# A nanobody against ATPase P: the helix, the strand and the adjoining loops

A glutamate projects from a helix of bacterial ATPase P, placing a negative charge beside a hydrophobic patch and an exposed strand. This was the site occupied by the starting nanobody. All structures and outcomes here were computed predictions, with no experimental confirmation.

Target sequence, possibly a single domain: MICIDIPGREELRIDRLALDFNGTIAADGVLAEGVAERIALLSDLVDVIVLTADTYGSASAACEGLPLRLLTFPSDSAGLSKEEIVRSLGGGVCCVGNGYNDIGMFDLAALRIAVLGEEGTCAALLGHADVLVPGPCEALDLLLRPSRLRATLRA

Starting nanobody: QVQLVESGGGLVQAGGSLRLSCAASGSSFIFDLMGWYRQAPGKQREVVATSNSAGRTHYADSVKGRFTISRDNDKNTVDLQMNNLKPEDTADYYCRALYLGDDGGAYAYWGQGTQVTVSS

Co-folded model of the target and the binder:
């Protein structure tokens, strides 16, 4: 669990990190440089969960050997949403994403980080985010270096 | 083959109560999430209430204080007690279940629905 005291807000208690794959931590099926190292460090502090609608093979290959749980959404999953997954997990969840389909899970999250990615960022998502960062490493660094998050969100 | 079967729908006067029940069959595992959704004519399907396997619940704002979700993990059932019903609660009510498999797959299922009609 990561606990972050932010003046003017209730203390953040983060048990789980939910990461969108495509357009957030990966581009064209490949993890951004520096992401794997940060996931390894964060896995000692929180449960790391990667969410993807991609075929199991591409995301599985990119995440192989990493201390995380990869959840895939097969095409026959009856319209399963990231929001429903976050509802099932419980606890304090930090969500990291870039897309329109991240809005529902952001609304349930304890901390909501939008990534300005190479593949673009849904503008509507920004109204549901706590923080916007220029890349996935910067998103993960907010949790690894909580003084950055505190300075950004403090009243 | 997972099947979700709803029961308990019907016609009720405003201010009345109904209890919906959903039983899951064709599975030996505990669902990570079970819940109730509804769809009124001409509207999109919306969440009403959910319960995860640890008993954490969420309710739509429109039903808080009137509806109570409960589940029995041993029987794979989820119930919705609906009190102080209003005409705007009129809809088809659907059972929903979610399973996060150890294979990394996330699976979701719908029931066939049960009609609730609340007359004024």
């Amino acid at each position: 669990m990561i606990c972050i005291d932010i003046p003017g807000r209730e203390e953040l208690r983060i048990d789980r990190l939910a990461l969108d794959f495509n357009g957030t931590i990966a581009a064209d099926g490949v993890l951004a440089e520096g992401v794997a190292e940060r996931i390894a460090l964060l896995s000692d502090l929180v449960d790391v969960i990667v969410l993807t609608a991609d075929t199991y093979g591409s995301a599985s290959a990119a995440c192989e050997g990493l201390p995380l749980r990869l959840l895939t959404f097969p095409s026959d999953s009856a319209g399963l949403s990231k929001e429903e997954i976050v509802r099932s997990l419980g606890g304090g969840v930090c969500c990291v994403g870039n897309g329109y389909n991240d809005i529902g899970m952001f609304d349930l999250a304890a901390l909501r980080i939008a990534v300005l990615g190479e593949e673009g960022t849904c503008a509507a998502l920004l109204g549901h985010a706590d923080v916007l960062v220029p890349g996935p490493c910067e998103a993960l660094d907010l949790l690894l270096r909580p003084s950055r998050l505190r300075a950004t969100l403090r009243a | 083959q997972v099947q979700l079967v709803e029961s308990g729908g019907g016609l009720v006067q405003a201010g009345g109560s109904l209890r919906l029940s959903c039983a899951a069959s064709g599975s030996s595992f505990i669902f990570d999430l079970m819940g109730w959704y509804r769809q009124a004519p001409g509207k999109q399907r919306e969440v009403v209430a959910t319960s995860n396997s640890a008993g954490r619940t969420h309710y739509a704002d429109s039903v808080k204080g009137r509806f109570t979700i409960s589940r029995d993990n041993d029987k794979n059932t989820v119930d919705l007690q609906m009190n102080n019903l209003k005409p705007e609660d009129t809809a088809d009510y659907y059972c929903r279940a979610l399973y996060l498999g150890d294979d990394g797959g996330a699976y979701a299922y719908w029931g066939q629905g049960t009609q609730v009609t609340v007359s004024s």

Numbering is sequential along each chain, not an antibody scheme. The glutamate, target Glu84, formed a salt bridge with binder Arg96 and a hydrogen bond with binder Tyr37, while the CDR3 backbone paired with target Thr72. Each round made substitutions in the baseline, the best nanobody so far.

## CDR1 and CDR3 at the helix and strand

Round 1 tested Asp32His + Leu33Thr. Asp32 had grazed target Ser88, and Leu33 had rested against target Glu84, Arg87 and Ser88. The pair was predicted to be severely damaging. No reliable complex emerged, perhaps because threonine covered less of the helix.

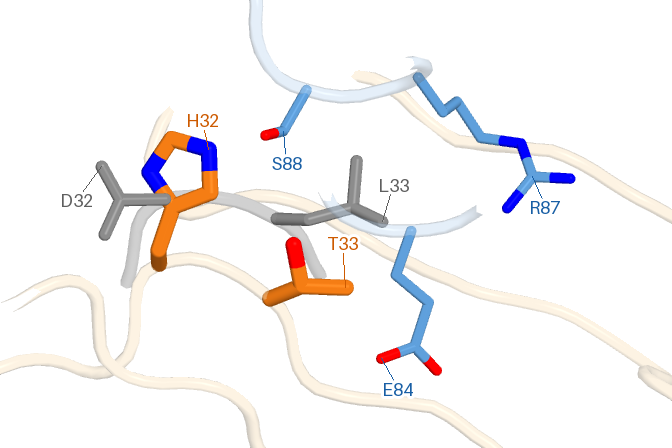
Leu33Thr + Asp32His near target Glu84, Arg87 and Ser88, with old side chains gray, new ones orange and target residues blue. These views use one predicted model apiece and draw its polar contacts as dashes; the discussion ignores those that don't recur across predictions.

Round 2, Leu33Asp + Gly104Asp, changed the same leucine and a glycine hydrogen-bonded to target Thr72. The calculation strongly disfavored it. The pose was uncertain, though repulsion between Asp33 and target Glu84 was a plausible cause.

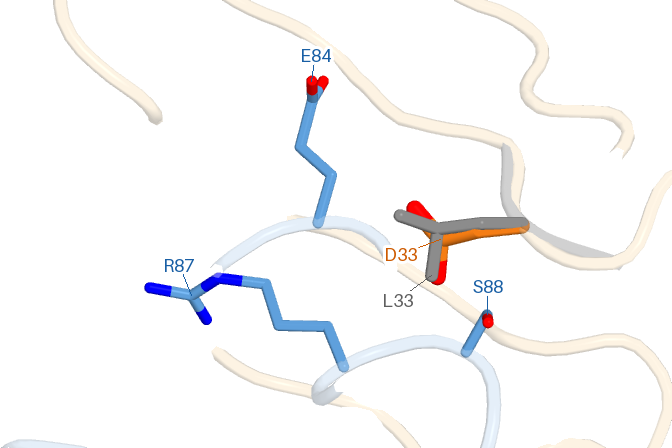
Leu33Asp, overlaid on the earlier pose, with target Glu84, Arg87 and Ser88.

Round 3, Leu33Ile + Gly104Leu + Gly105Leu, revisited both positions and added Gly105, which had brushed target Thr72. Affinity was expected to fall sharply. The nanobody could not be placed reliably; branching at 33 or lost glycine flexibility may have been responsible.

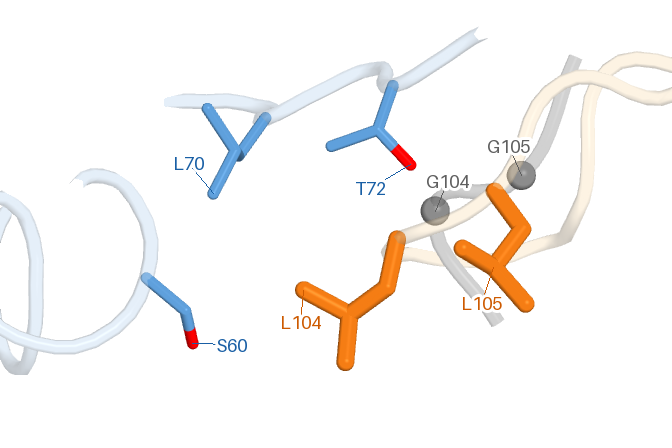
Gly104Leu + Gly105Leu with target Ser60, Leu70 and Thr72.

## The glycine loop, helix and hydrophobic patch

Round 4 introduced Arg56Phe + Gly105Tyr + Tyr107Val. The old residues had only skimmed the target: Arg56 at Gly90 and Gly91, Gly105 at Thr72, and Tyr107 at Pro74, Ser77 and Leu80. The set was predicted to be advantageous and became the baseline. Phe56 lay against both target glycines and Tyr105 against target Thr72, while Val107 stayed peripheral. Glycines leave backbone exposed, which probably suited a flat ring, although no substitution was isolated.

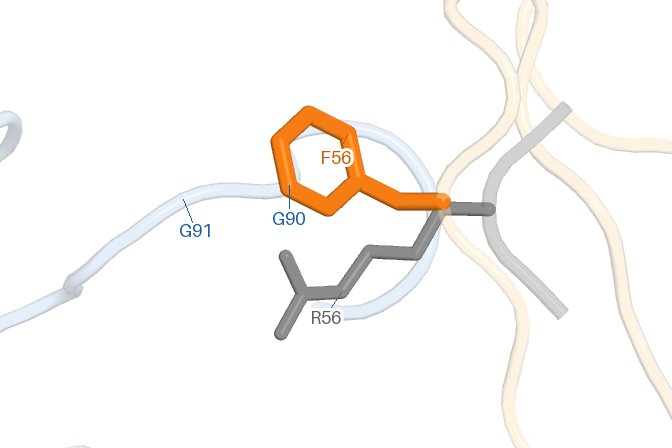
Arg56Phe with target Gly90 and Gly91.

Round 5 tried Asp32Thr + Leu33Glu + Arg96Asn. Asp32 had bordered target Ser88, Leu33 had contacted target Arg87 and Ser88, and Arg96 had bonded to target Glu84 and the Ala78 backbone. A large loss of affinity was predicted. No dependable pose remained, possibly because an acid was added and a positive charge removed near the target glutamate.

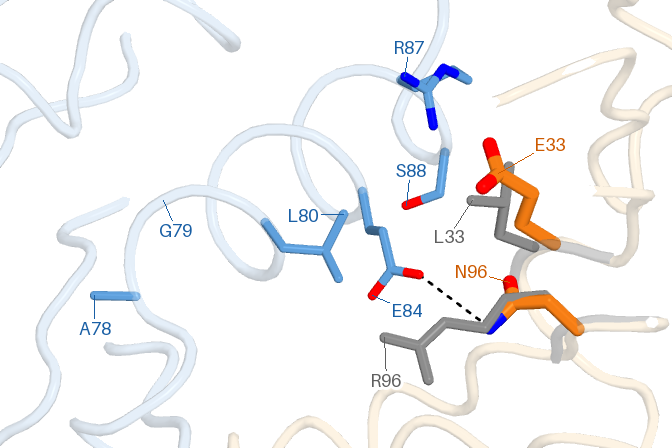
Leu33Glu + Arg96Asn with target Ala78, Leu80, Glu84, Arg87 and Ser88.

Round 6 was Phe29Ser + Leu100Phe. Phe29 had made no lasting contact, whereas Leu100 had leaned on target Arg69 and Leu71. The calculation favored the pair, and both were carried forward. Ser29 stayed off the target, and Phe100 met target Leu71 and Ile85, plausibly filling that hydrophobic patch better. Binder Thr50 also gained a hydrogen bond to target Arg87, and binder His58 reached target Leu108, although binder Ala108 lost contact with target Leu80.

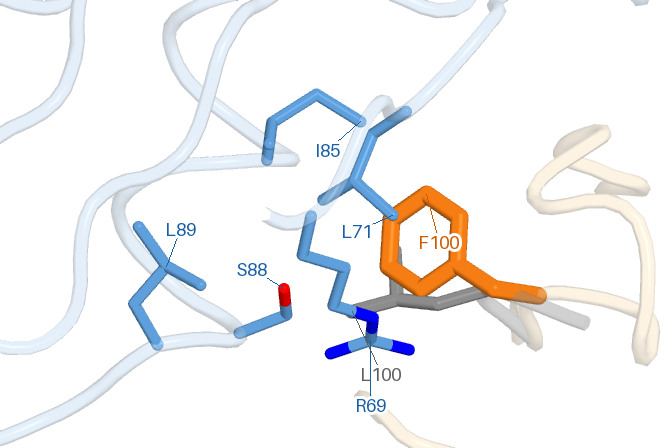
Leu100Phe with target Arg69, Leu71, Ile85, Ser88 and Leu89.

## CDR2 and CDR3 across the site

Round 7 combined Thr50Glu + Gly104Asp + Tyr105His. Thr50 had bonded to target Arg87 and Gly104 to target Thr72, while Tyr105 had covered target Thr55, Thr72 and Pro74. The combination was strongly disfavored by the calculation. Glu50 and Asp104 formed salt bridges with target Arg87 and Arg69, respectively, and His105 hydrogen-bonded to target Thr72. However, Glu50 also sat near target Glu84, and packing was lost elsewhere, which may have outweighed the new bonds.

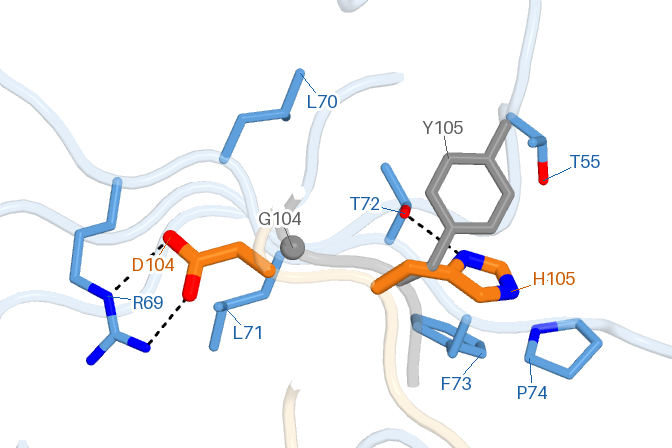
Tyr105His + Gly104Asp with target Thr55 and Arg69 through Pro74.

Round 8 made Phe56Arg + Phe100Tyr + Val107Asp. The phenylalanines had covered the target's glycine loop and hydrophobic patch, and Val107 had grazed target Ser77. These substitutions were expected to reduce affinity. Arg56 and Tyr100 bonded to the backbones of target Gly91 and Ile85, respectively, and Asp107 found no stable partner. Binder Ala106 lost its backbone bond to target Thr72, suggesting a loosened strand pairing.

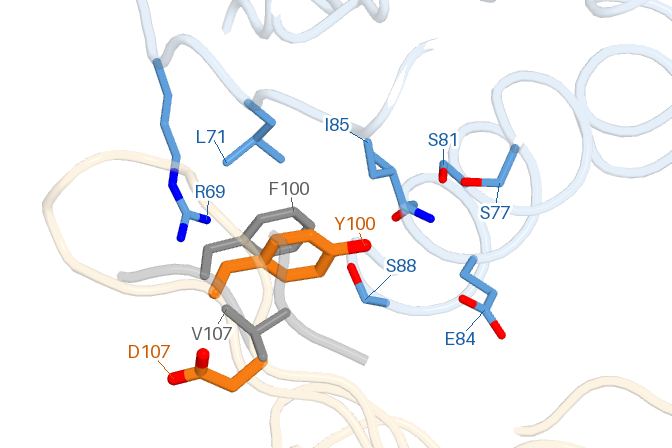
Phe100Tyr + Val107Asp with target Leu71, Ser77, Glu84 and Ile85.

Round 9, Phe56Arg + His58Tyr + Phe100Tyr, replaced the same phenylalanines along with His58, which had touched target Arg87 and Leu108. It was predicted to be damaging. Tyr58 kept those contacts, but Arg56 lost target Gly91, Tyr100 traded target Ile85 for a hydrogen bond to target Ser88, and binder Thr50 lost its hydrogen bond. The new polar contact apparently did not repay those losses.

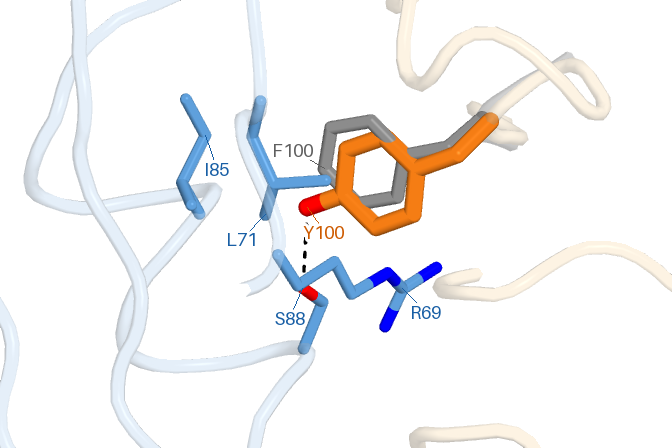
Phe100Tyr with target Arg69, Leu71, Ile85 and Ser88.

Round 10 tested Phe56His + Ala106Ser. Phe56 had covered the target glycines; Ala106 had bonded through its backbone to target Thr72 and Ser77 and nestled against target Phe73. The calculation disfavored this heavily. His56 retained only target Gly90, Ser106 made just glancing contacts, and binder Tyr105 left target Thr72. Even an added hydroxyl may have disturbed the close fit at the strand.

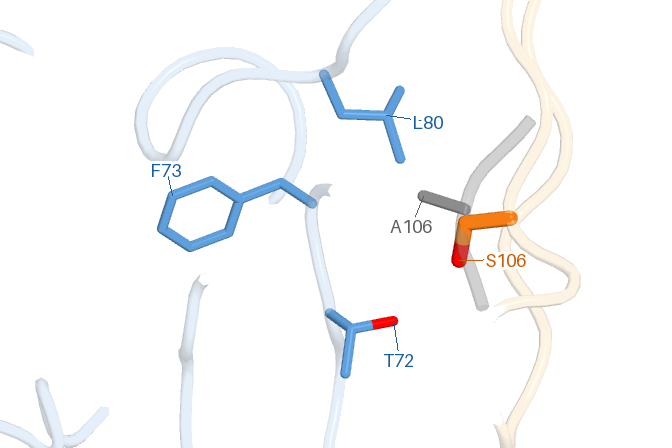
Ala106Ser with target Thr72, Phe73 and Leu80.

Round 11, Asp32Lys + Phe56Leu + Phe100Asp, altered the aspartate near target Ser88 and the rings on the glycine loop and hydrophobic patch. Predicted affinity dropped steeply. No trustworthy pose was found; burying a charge against target Leu71 and Ile85 would probably have been costly.

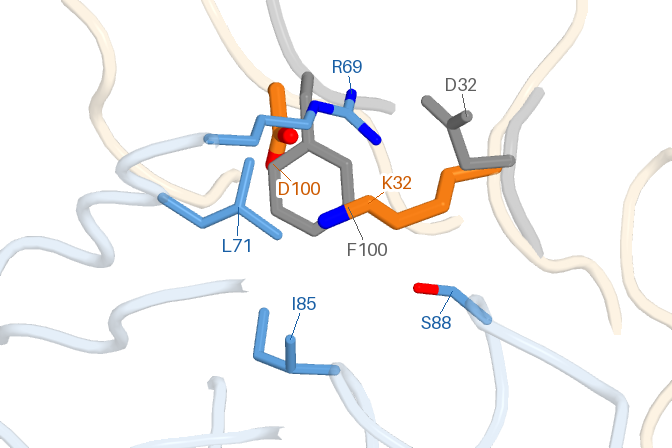
Phe100Asp + Asp32Lys, overlaid on the earlier pose, with target Arg69, Leu71, Ile85 and Ser88.

## The salt bridge and its surroundings

Round 12 introduced Asp32Glu + Phe56Tyr + Arg96Ser. Asp32 had skimmed target Ser88, Phe56 had lain on the glycines, and Arg96 had engaged target Ala78 and Glu84. The set was predicted to be tolerated, with no clear gain, so the baseline stood. Glu32 stayed marginal, Tyr56 kept target Gly90, and Ser96 had no lasting contact. The salt bridge thus seemed dispensable here, perhaps because binder Tyr37 settled against target Glu84.

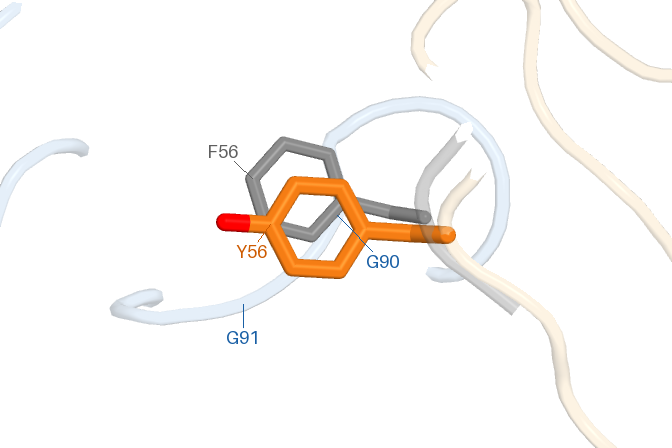
Phe56Tyr with target Gly90 and Gly91.

Round 13, Asp32Tyr + Arg96Val + Ala106Gln, changed the same aspartate and arginine, plus the alanine against target Thr72 and Phe73. It was predicted to be highly damaging. No pose was dependable, but since loss of Arg96 had just been tolerated, crowding by Gln106 was a reasonable suspect.

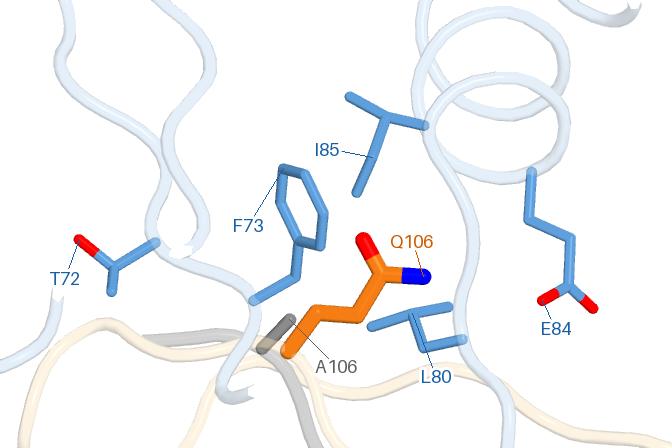
Ala106Gln, overlaid on the earlier pose, with target Thr72, Phe73, Leu80, Glu84 and Ile85.

## The rim and the aromatic positions

Round 14 tried Ala54Asp + His58Leu + Asp103Ser. Ala54 had lacked a steady partner, His58 had met target Arg87 and Leu108, and Asp103 had brushed target Leu70. Expected to enhance affinity, the set became the baseline. Leu58 rested on target Arg87, possibly suiting its aliphatic stem, while Asp54 and Ser103 gained nothing. The contacts did not clearly explain the improvement.

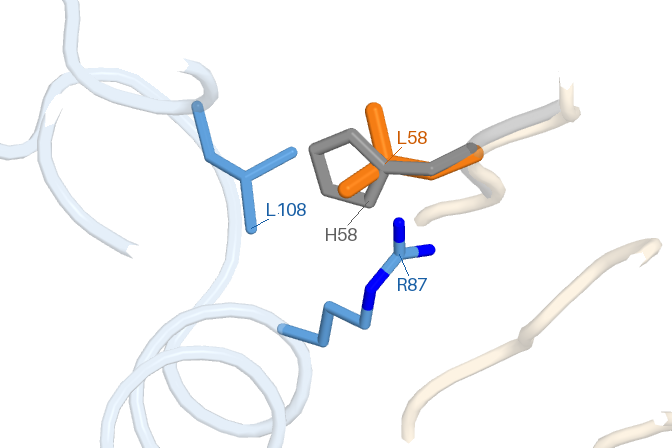
His58Leu with target Arg87 and Leu108.

Round 15 was Asp32Thr + Phe56His + Tyr105Ser. Asp32 had grazed target Arg69 and Ser88, Phe56 had covered the glycines, and Tyr105 had spanned target Thr55, Thr72 and Pro74. The calculation disfavored the change. His56 held only target Gly90 and Ser105 scarcely reached target Thr72, so reduced packing was the likely cost.

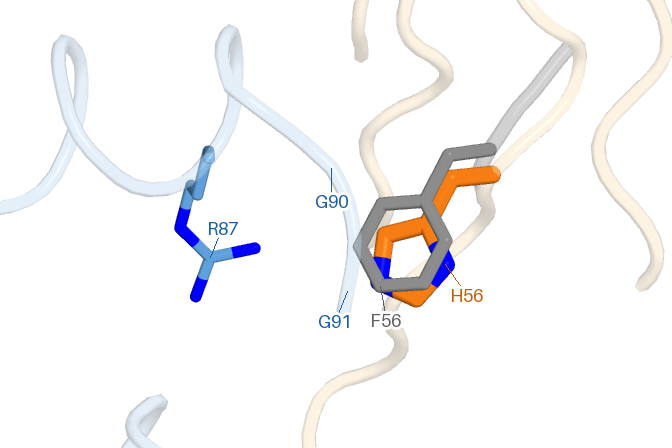
Phe56His with target Arg87, Gly90 and Gly91.

Round 16, Phe56Tyr + Leu98Phe, changed the ring on the glycines and a leucine lying against target Glu84. Predicted affinity was essentially unchanged, and the baseline was kept. Tyr56 covered both glycines and Phe98 shifted to target Ile85, apparently providing equivalent packing.

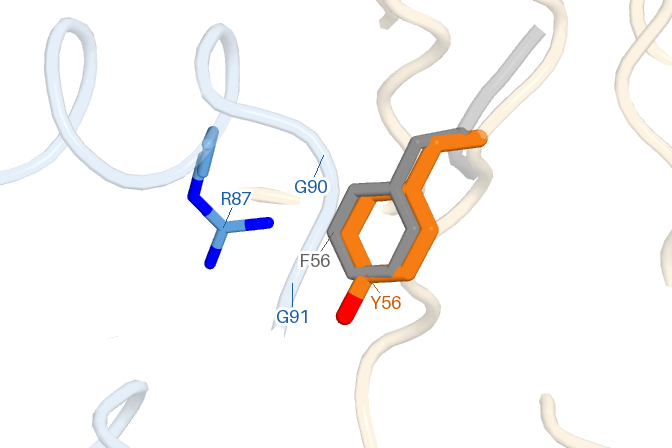
Phe56Tyr with target Arg87, Gly90 and Gly91.

Round 17 combined Leu58Val + Arg96Thr + Tyr105Phe. On the target, Leu58 had contacted Arg87, Arg96 had held Ala78 and Glu84, and Tyr105 had covered Thr55, Thr72 and Pro74. The variant was expected to reduce affinity. Val58 made only faint contact, Thr96 disengaged, Phe105 lost target Thr55, and binder Thr50 lost its hydrogen bond. Several modest losses may have added up.

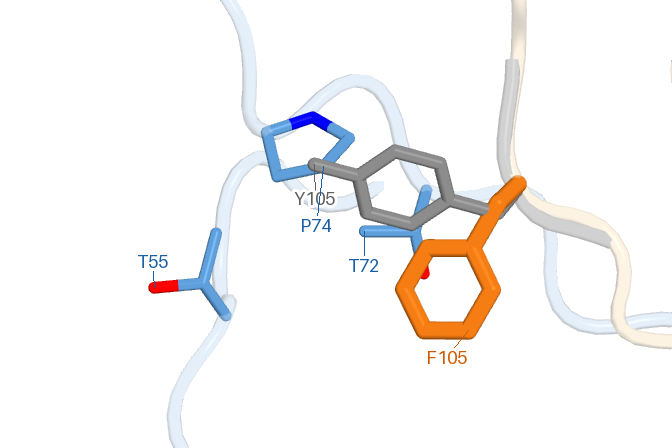
Tyr105Phe with target Thr55, Thr72 and Pro74.

Round 18 tested Phe56Arg + Phe100Tyr + Ala108Gly. The rings had occupied the glycine loop and hydrophobic patch, and in this baseline Ala108 had touched target Leu80. The calculation disfavored the set. Arg56 bonded to the backbone of target Leu89 and Tyr100 to target Ser88, but packing against target Gly90, Gly91, Ile85 and Leu80 diminished. Hydrogen bonds again seemed a poor exchange for it.

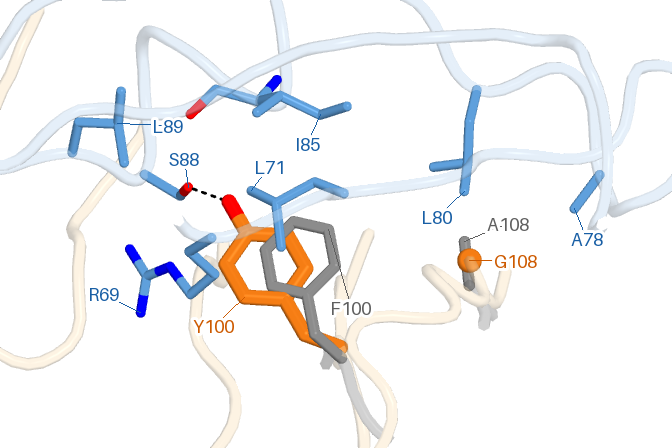
Phe100Tyr + Ala108Gly with target Leu71, Leu80, Ile85 and Ser88.

## The whole interface

The best design came from round 14 and carried Phe29Ser + Ala54Asp + Arg56Phe + His58Leu + Leu100Phe + Asp103Ser + Gly105Tyr + Tyr107Val. The calculation favored it greatly over the start and modelled its interface with confidence.

Final nanobody: QVQLVESGGGLVQAGGSLRLSCAASGSSSIFDLMGWYRQAPGKQREVVATSNSDGFTLYADSVKGRFTISRDNDKNTVDLQMNNLKPEDTADYYCRALYFGDSGYAVAYWGQGTQVTVSS

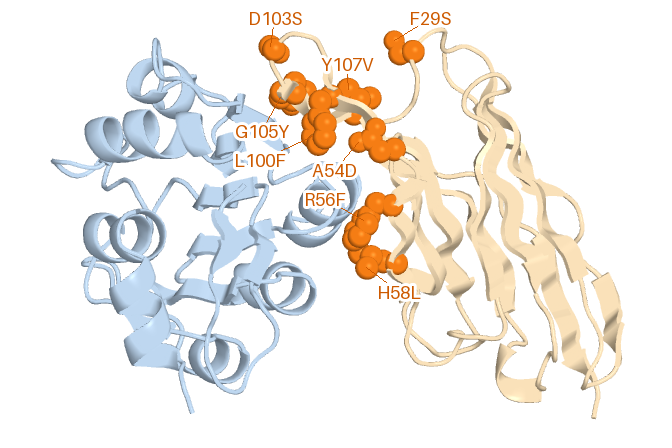
The final complex, with the target pale blue, the binder pale orange and side chains that differ from the start as orange spheres.

The predictions favored broad aromatic packing: Phe or Tyr at binder position 56 over target Gly90 and Gly91, Phe100 on target Leu71 and Ile85, and Tyr105 across target Thr55, Thr72 and Pro74. They favored keeping binder Gly104 and Ala106 small for backbone pairing with target Thr72. Along the helix, the preferred design placed Leu33, Thr50 and Leu58 against target Arg87, and Tyr37, Arg96 and Leu98 around target Glu84, although Ser96 and Phe98 each appeared in a tolerated variant.

The calculation disfavored every variant that replaced Leu33, enlarged 104 or 106, put an acid at 50, introduced Arg or His at 56, or made 100 more polar. Those substitutions always came with others, so their individual costs remained inferences. Overall, the predictions favored preserving close packing and strand pairing over adding salt bridges or hydrogen bonds at their expense.